# Design review of a minibinder for a DUF59 domain protein

The target is a DUF59 domain-containing protein from Actinomadura sp. KC216: MTRESVLETLRDCYDPEIPVNVVDLGLVHDVRVTAGRVRVLMTLTSRFCPMAEHMANEVRERLVALDGVAGAEVELVWDPPWTPARMTDAGRRELGMK

The starting binder has 94 residues: GEEEEEEEEEEEKLKRVLKLMKKTAKHYSKFAKKHKNSEEGKSKKKAGEIINKALRRMKKNPKKYKKYAKQLKKKMKGNPHFQGFLRILRYALQ

Predicted complex (target, then binder):
């Protein structure tokens, strides 16, 4: 299992408020793969999002479903706060932005 | 001239705002159908209806789209389910 495979899986995970995947929305801070264990450090678009645990659980479940994954952890952090400037070019194009 | 450039810039802003709101309303409708008995699903259904009403107003009177966007923001302000969307909408209006 590679870091790139994890990122491709994360591109299938969509934010519940904004119709853009979590990678292109700029929510993923770090991905570590060690001995079949995956750790994802990420944030959300709002600190008080009531969907926070749902998102973390969905991401974790998709990761543990991958071949060669012995375990997955998703850690949500709120510093620094997310801003729209963190979107990738692909995320901006998806929303029709510059 | 300068007046034509300003109108083109406003027209492009309107297009961005409309695309964002249309995609968001569709996204919320999908979520609401998938989770129809949850508080999150019910919340998304109501928000989608509010967004669609604002979309209809913007299509009817496009020159007032900023006014309708402000009204939409006021209706959704303080609801923790939509603070990310409101941040993106503010960004799109700049």
């Amino acid at each position: 299992m590679t870091r790139e495979s994890v990122l491709e899986t994360l591109r299938d995970c969509y934010d519940p408020e904004i119709p853009v995947n979590v990678v292109d929305l700029g929510l993923v801070h770090d991905v570590r793969v060690t001995a079949g264990r995956v750790r994802v450090l990420m944030t959300l678009t709002s600190r008080f999002c009531p969907m926070a645990e749902h998102m973390a659980n969905e991401v974790r479940e998709r990761l543990v479903a991958l071949d060669g994954v012995a375990g997955a952890e998703v850690e949500l952090v709120w510093d620094p706060p997310w801003t729209p400037a963190r979107m990738t070019d692909a995320g901006r194009r998806e929303l029709g932005m510059k | 001239g300068e007046e034509e450039e300003e109108e083109e810039e406003e027209e492009e802003k309107l297009k961005r705002v409309l695309k964002l709101m249309k995609k968001t309303a569709k996204h919320y409708s999908k979520f609401a159908k998938k989770h129809k008995n949850s508080e999150e699903g019910k919340s998304k259904k109501k928000a989608g209806e509010i967004i669609n009403k604002a979309l209809r107003r913007m299509k009817k009177n496009p020159k007032k789209y900023k006014k309708y966007a402000k009204q939409l923001k006021k209706k959704m302000k303080g609801n923790p389910h939509f603070q990310g969307f409101l941040r993106i909408l503010r960004y799109a209006l700049q």

The site on the target comprises the Y14–P19 loop, the T45–M51 loop and the helix after it, and the stretch from W82 to K98. The binder meets it mainly with helices 1 and 4. All structures, and all judgments of whether binding rises, falls or holds, are computed rather than measured. Each mutant is built on and compared with the best design so far, called the template.

1. What is modeled first is P80Y, and it appears to impair binding. The binder's loop proline rests against target P50, whereas tyrosine gives up that contact and only grazes target F48. The compact ring probably fits this spot better.

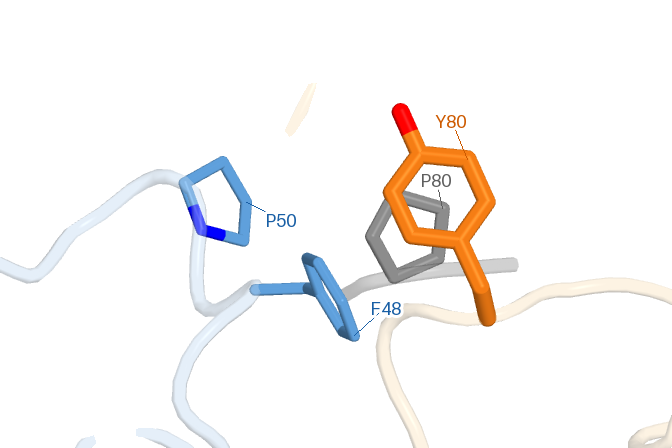
P80Y near target F48 and P50, with the old side chain in gray, the new one in orange and target residues in blue. Only one of the repeated predictions is pictured each time, with dashes for its possible hydrogen bonds; the text goes by what most predictions agree on, which may be fewer bonds.

2. The mutant carrying M58I, G84P and R87L is seemingly a weaker binder. Binder position 58 makes no lasting target contact. In helix 4, proline at 84 touches target E17, I18, T45 and S46 but has no amide hydrogen to donate, and the backbone hydrogen bonds from binder residues 83–85 to target E17 disappear. Leucine at 87 trades arginine's contacts with target T45 and W82 for target P84. The lost bonds are a plausible cause, though no mutation is isolated.

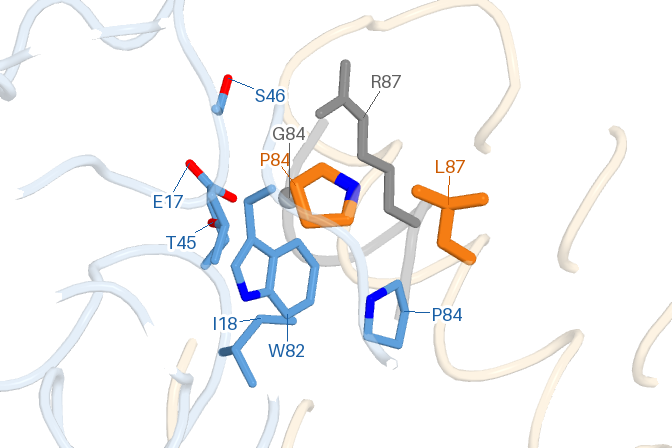
G84P and R87L near target E17, I18, T45, S46, W82 and P84.

3. The model suggests that E40D, R87Y and A92I together lower affinity. Binder D40 still touches target M51, and I92 leans further onto target M97. Tyrosine at 87 lies along target W82, T83 and P84 without arginine's hydrogen bond to the target T45 backbone. Binder I88 meanwhile loses target P84 and M87, so the new bulk may be displacing it.

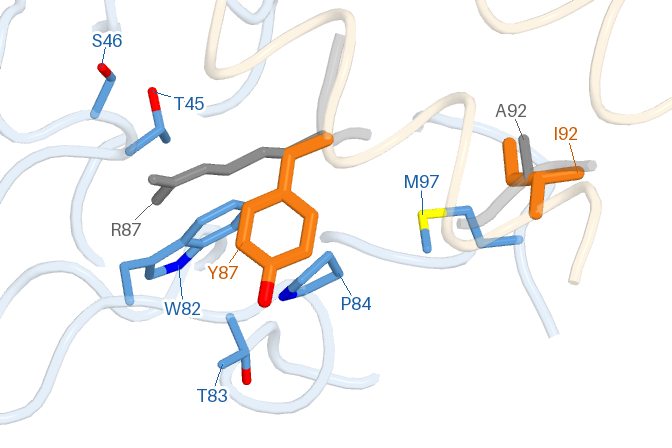
R87Y and A92I near target T45, W82, T83, P84 and M97.

4. Modeled next are H27K, F31Y and E40I, which appear to weaken binding. Lysine at 27 in helix 1 keeps histidine's hydrogen bond to the target D15 backbone and adds contact with target P16 and I18. Binder Y31 and I40 touch target M51 as their predecessors do. These contacts do not explain the decline.

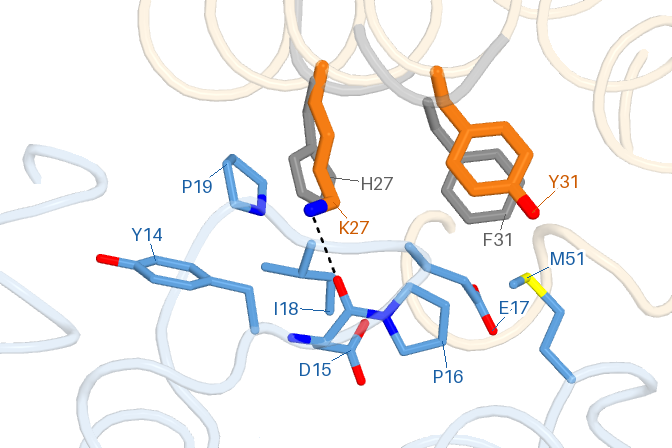
H27K and F31Y near target Y14–P19 and M51.

5. The mutant with L20F, R87L and Y91E is seemingly a stronger binder. Phenylalanine at 20 stays against target L95. Leucine at 87 gives up the hydrogen bond to target T45 but lies against target W82 and P84. Glutamate at 91 exchanges tyrosine's contacts with target P84 and M87 for a salt bridge to target R92, while still touching target M97. Charge pairing beside a nonpolar patch could explain the gain, but the credit cannot be divided. All three mutations enter the template.

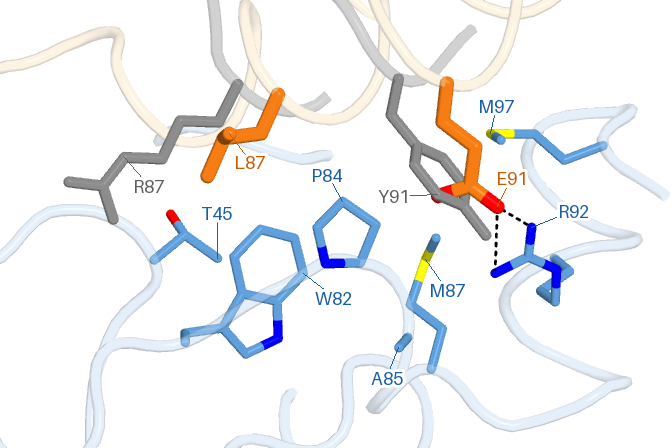
Y91E and R87L near target T45, W82, P84, M87, R92 and M97.

6. The model suggests that H35F leaves affinity about where it was. Histidine in helix 1 only brushes target M51, while phenylalanine settles against target M51 and H54. The added contact brings no evident benefit, and the template keeps H35.

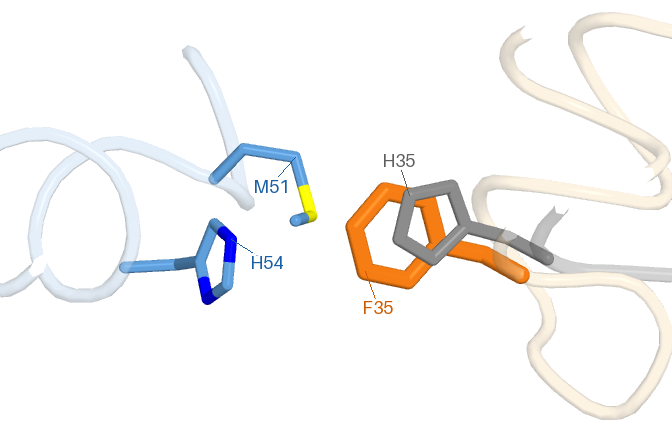
H35F beside target M51 and H54.

7. Modeled here are H27S, K44A and L87V, and they appear to impair binding severely. Serine at 27 retains a hydrogen bond to the target P16 backbone but loses histidine's hold on target D15, I18 and P19. Alanine at 44 drops a faint contact with the same loop, and valine at 87 keeps target P84 but not W82. Binder K19 also parts from target R93, L95 and G96. Shortening several side chains at once probably loosens the interface.

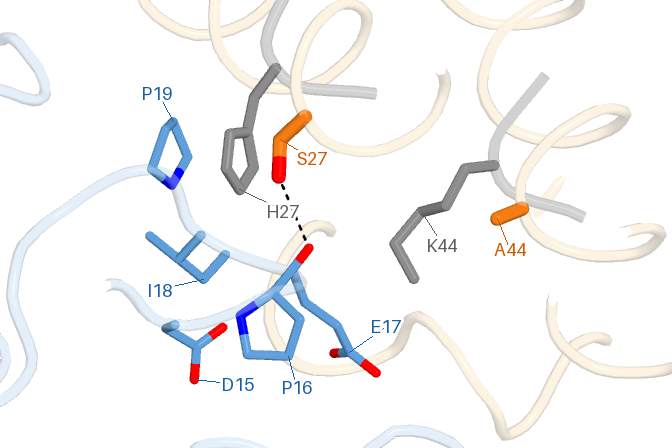
H27S and K44A beside target D15–P19.

8. The F20V mutant, modeled with the target, is seemingly a weaker binder. Valine still touches target L95 and also reaches M97, so there is no obvious lost contact. A small, β-branched residue may fill this nonpolar space less well than phenylalanine, and it is also less suited to a helix.

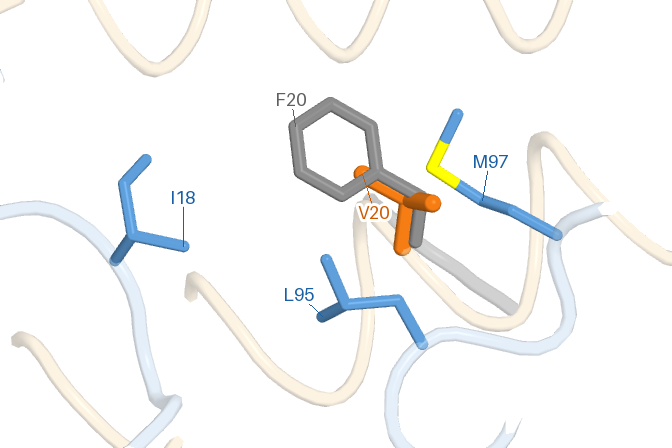
F20V near target I18, L95 and M97.

9. The model suggests that L87Q leaves affinity essentially unchanged. Glutamine keeps contact with target P84 and lets go of W82, which implies that this binder position need not be hydrophobic. The template retains leucine.

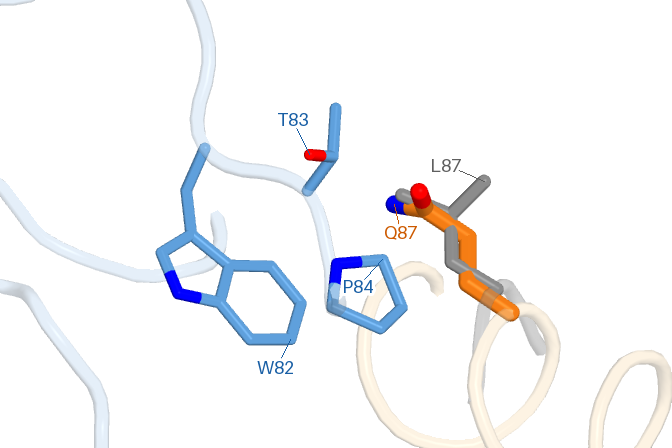
L87Q near target W82, T83 and P84.

10. The mutations modeled in this case are Y28V, F31Q and I88K, and they appear to damage binding badly. No reliable bound arrangement emerges, so only the old contacts can be read. Binder Y28 hydrogen-bonds to the target E17 backbone, F31 touches target P16 and M51, and I88 sits among target I18, W82, P84, M87, L95 and M97. Burying a charge in that hydrophobic pocket is likely costly, but losing the aromatic rings may matter too.

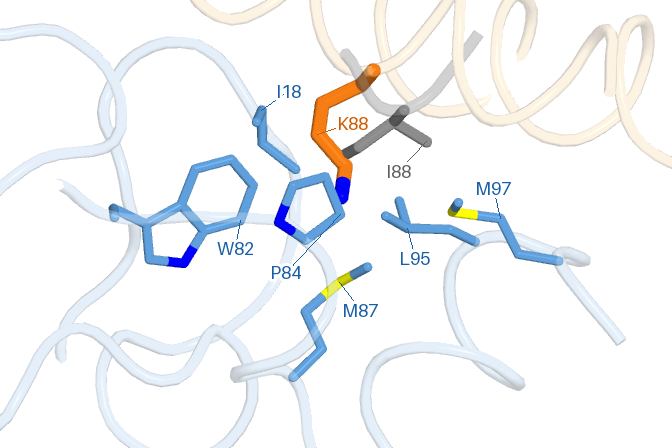
I88K among target I18, W82, P84, M87, L95 and M97.

11. The mutant combining K44Q, F82G and L87M is seemingly a stronger binder. Glutamine in helix 2 turns lysine's glancing contact into a hydrogen bond to the target P16 backbone and also touches target M51. At loop position 82, phenylalanine only skims target E17 and S46, whereas glycine bonds to E17 through its backbone. Methionine at 87 keeps leucine's contacts. The new bonds may outweigh those that binder K19, H27 and Y28 lose to the target backbone. This mutant becomes the template.

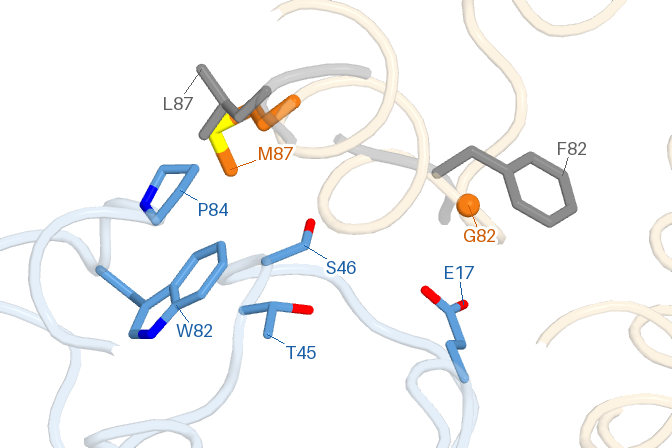
L87M and F82G near target E17, T45, S46, W82 and P84.

12. The model suggests that F31Y raises affinity. The ring stays against target P16 and M51, its new hydroxyl hydrogen-bonds to target E58, and binder Y28 gains a bond to target E17. Adding a polar partner while preserving the packing probably explains the gain. In mutant 4, the same tyrosine has different neighbors and lacks the E58 bond. Y31 joins the template.

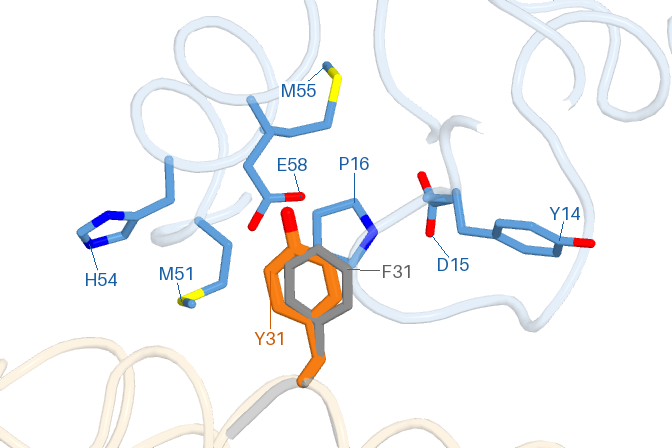
F31Y near target P16, M51, H54, M55 and E58.

13. What is modeled here is H27F, and it appears to impair binding. Phenylalanine touches the whole target Y14–P19 loop but cannot make histidine's hydrogen bond to the D15 backbone, and binder Y28 loses its bond to target E17. Broader contact seems not to repay those losses.

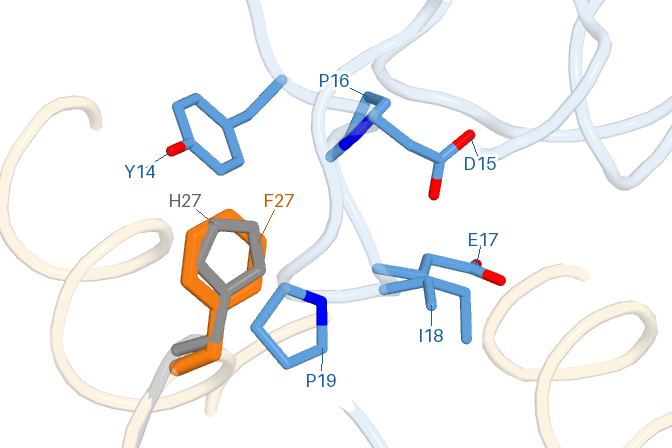
H27F against target Y14–P19.

14. The K63L mutant is seemingly no different as a binder. Neither side chain at this loop position makes steady contact with the target, and the template keeps lysine.

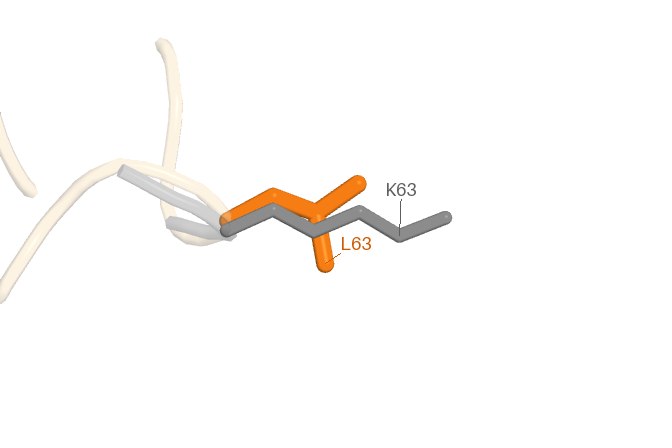
K63L, with no target residue close enough to draw.

15. The model suggests that K19I, H81E and G84P leave affinity far lower. Isoleucine at 19 only grazes target L95 and G96, which lysine lies against. Glutamate at 81 keeps target P50 but loses M51, and binder P80 comes away from P50. Proline at 84 presses on target E17, I18, T45 and S46, where glycine makes only light contact, and may crowd them.

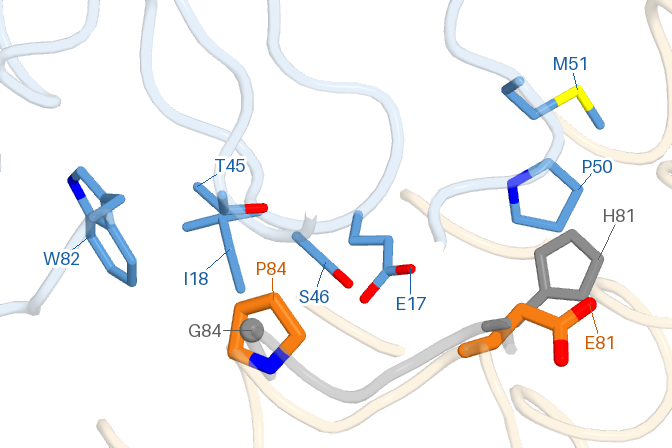
G84P and H81E near target E17, I18, T45, S46, P50 and M51.

16. Modeled together, H27F, Y65V and G84P appear to weaken binding greatly. Binder position 65 has no stable target contact. Phenylalanine at 27 loses the bond to target D15 and contact with Y14, I18 and P19, while proline at 84 meets target I18 and T45. Binder K23 also loses its bond to the target E94 backbone. Changes on both sides of target I18 may be shifting the binder.

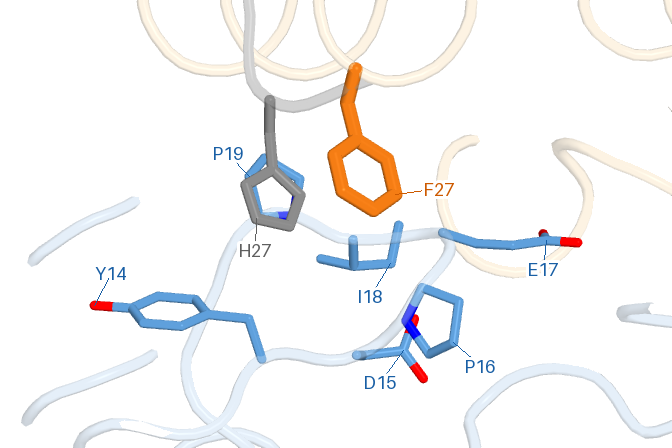
H27F beside target Y14–P19.

17. The mutant with E10L, H27F and H81E is seemingly a much weaker binder. Binder position 10 does not engage the target. F27 again lacks the bond to target D15, and E81 loses target M51 while bringing a negative charge close to target E17. Repulsion may compound the cost of H27F, though H81E is not isolated.

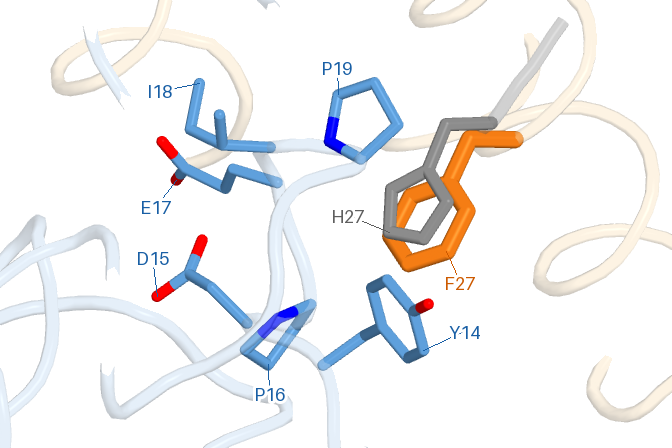
H27F near target Y14, D15, P16, E17, I18 and P19.

18. The model suggests that M87A leaves affinity roughly intact. Alanine still touches target P84 but no longer reaches W82. As with glutamine, that contact seems dispensable for this binder position. The template keeps methionine.

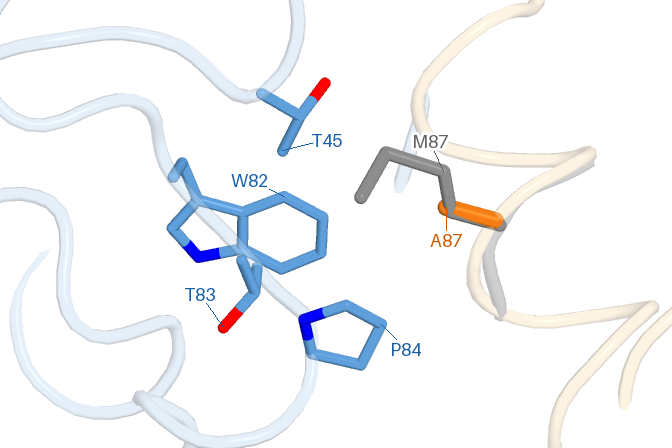
M87A near target T45, W82, T83 and P84.

19. What is modeled in this case is G84P alone, and it appears to impair binding severely. Proline pushes against target E17, I18, T45 and S46. Binder Y28 loses its bond to target E17, binder M87 loses target W82, and binder I88 loses target L95. The rigid ring probably wedges into a space that suits glycine, which fits the predicted decline of every mutant carrying it.

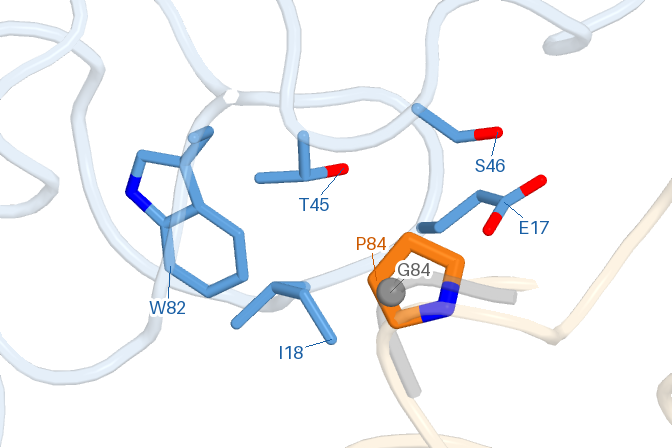
G84P near target E17, I18, T45, S46 and W82.

The best design is mutant 12, which differs from the start by L20F, F31Y, K44Q, F82G, R87M and Y91E. It is predicted to bind far better than the starting binder, with a confidently modeled interface.

Its sequence is: GEEEEEEEEEEEKLKRVLKFMKKTAKHYSKYAKKHKNSEEGKSQKKAGEIINKALRRMKKNPKKYKKYAKQLKKKMKGNPHGQGFLMILREALQ

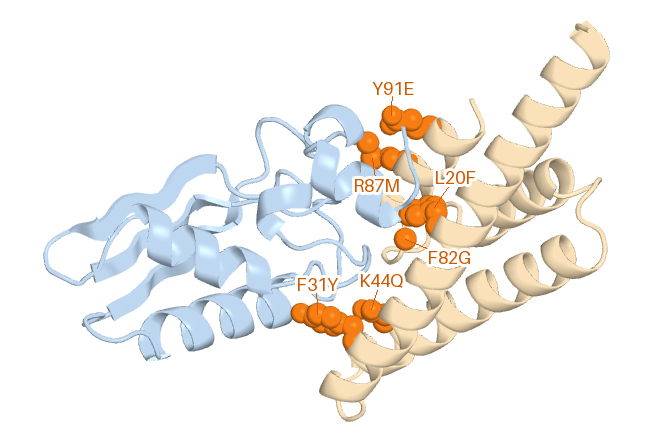
The final complex, with the target in pale blue, the binder in pale orange and side chains that differ from the start as orange spheres.

The predictions favor a binder that hydrogen-bonds to the target's Y14–P19 loop and covers the nonpolar surface beside it. The best-supported choices, each tested singly, are histidine over phenylalanine at binder position 27, tyrosine at 31 to reach target E58, phenylalanine over valine at 20 against target L95, proline over tyrosine at 80 against target P50, and glycine over proline at 84.

Evidence from combined mutations also favors binder Q44 and G82 for bonding to target P16 and E17, E91 opposite target R92, aromatic Y28 beside target E17, and hydrophobic I88 in the pocket formed by target I18, W82, M87 and L95. Binder position 87 tolerates several uncharged side chains, and neither phenylalanine at 35 nor leucine at 63 adds anything evident. The predictions argue most firmly against proline at 84 and against trading the hydrogen bond at 27 for bulk, and more tentatively against a charge at 88 or an acid at 81.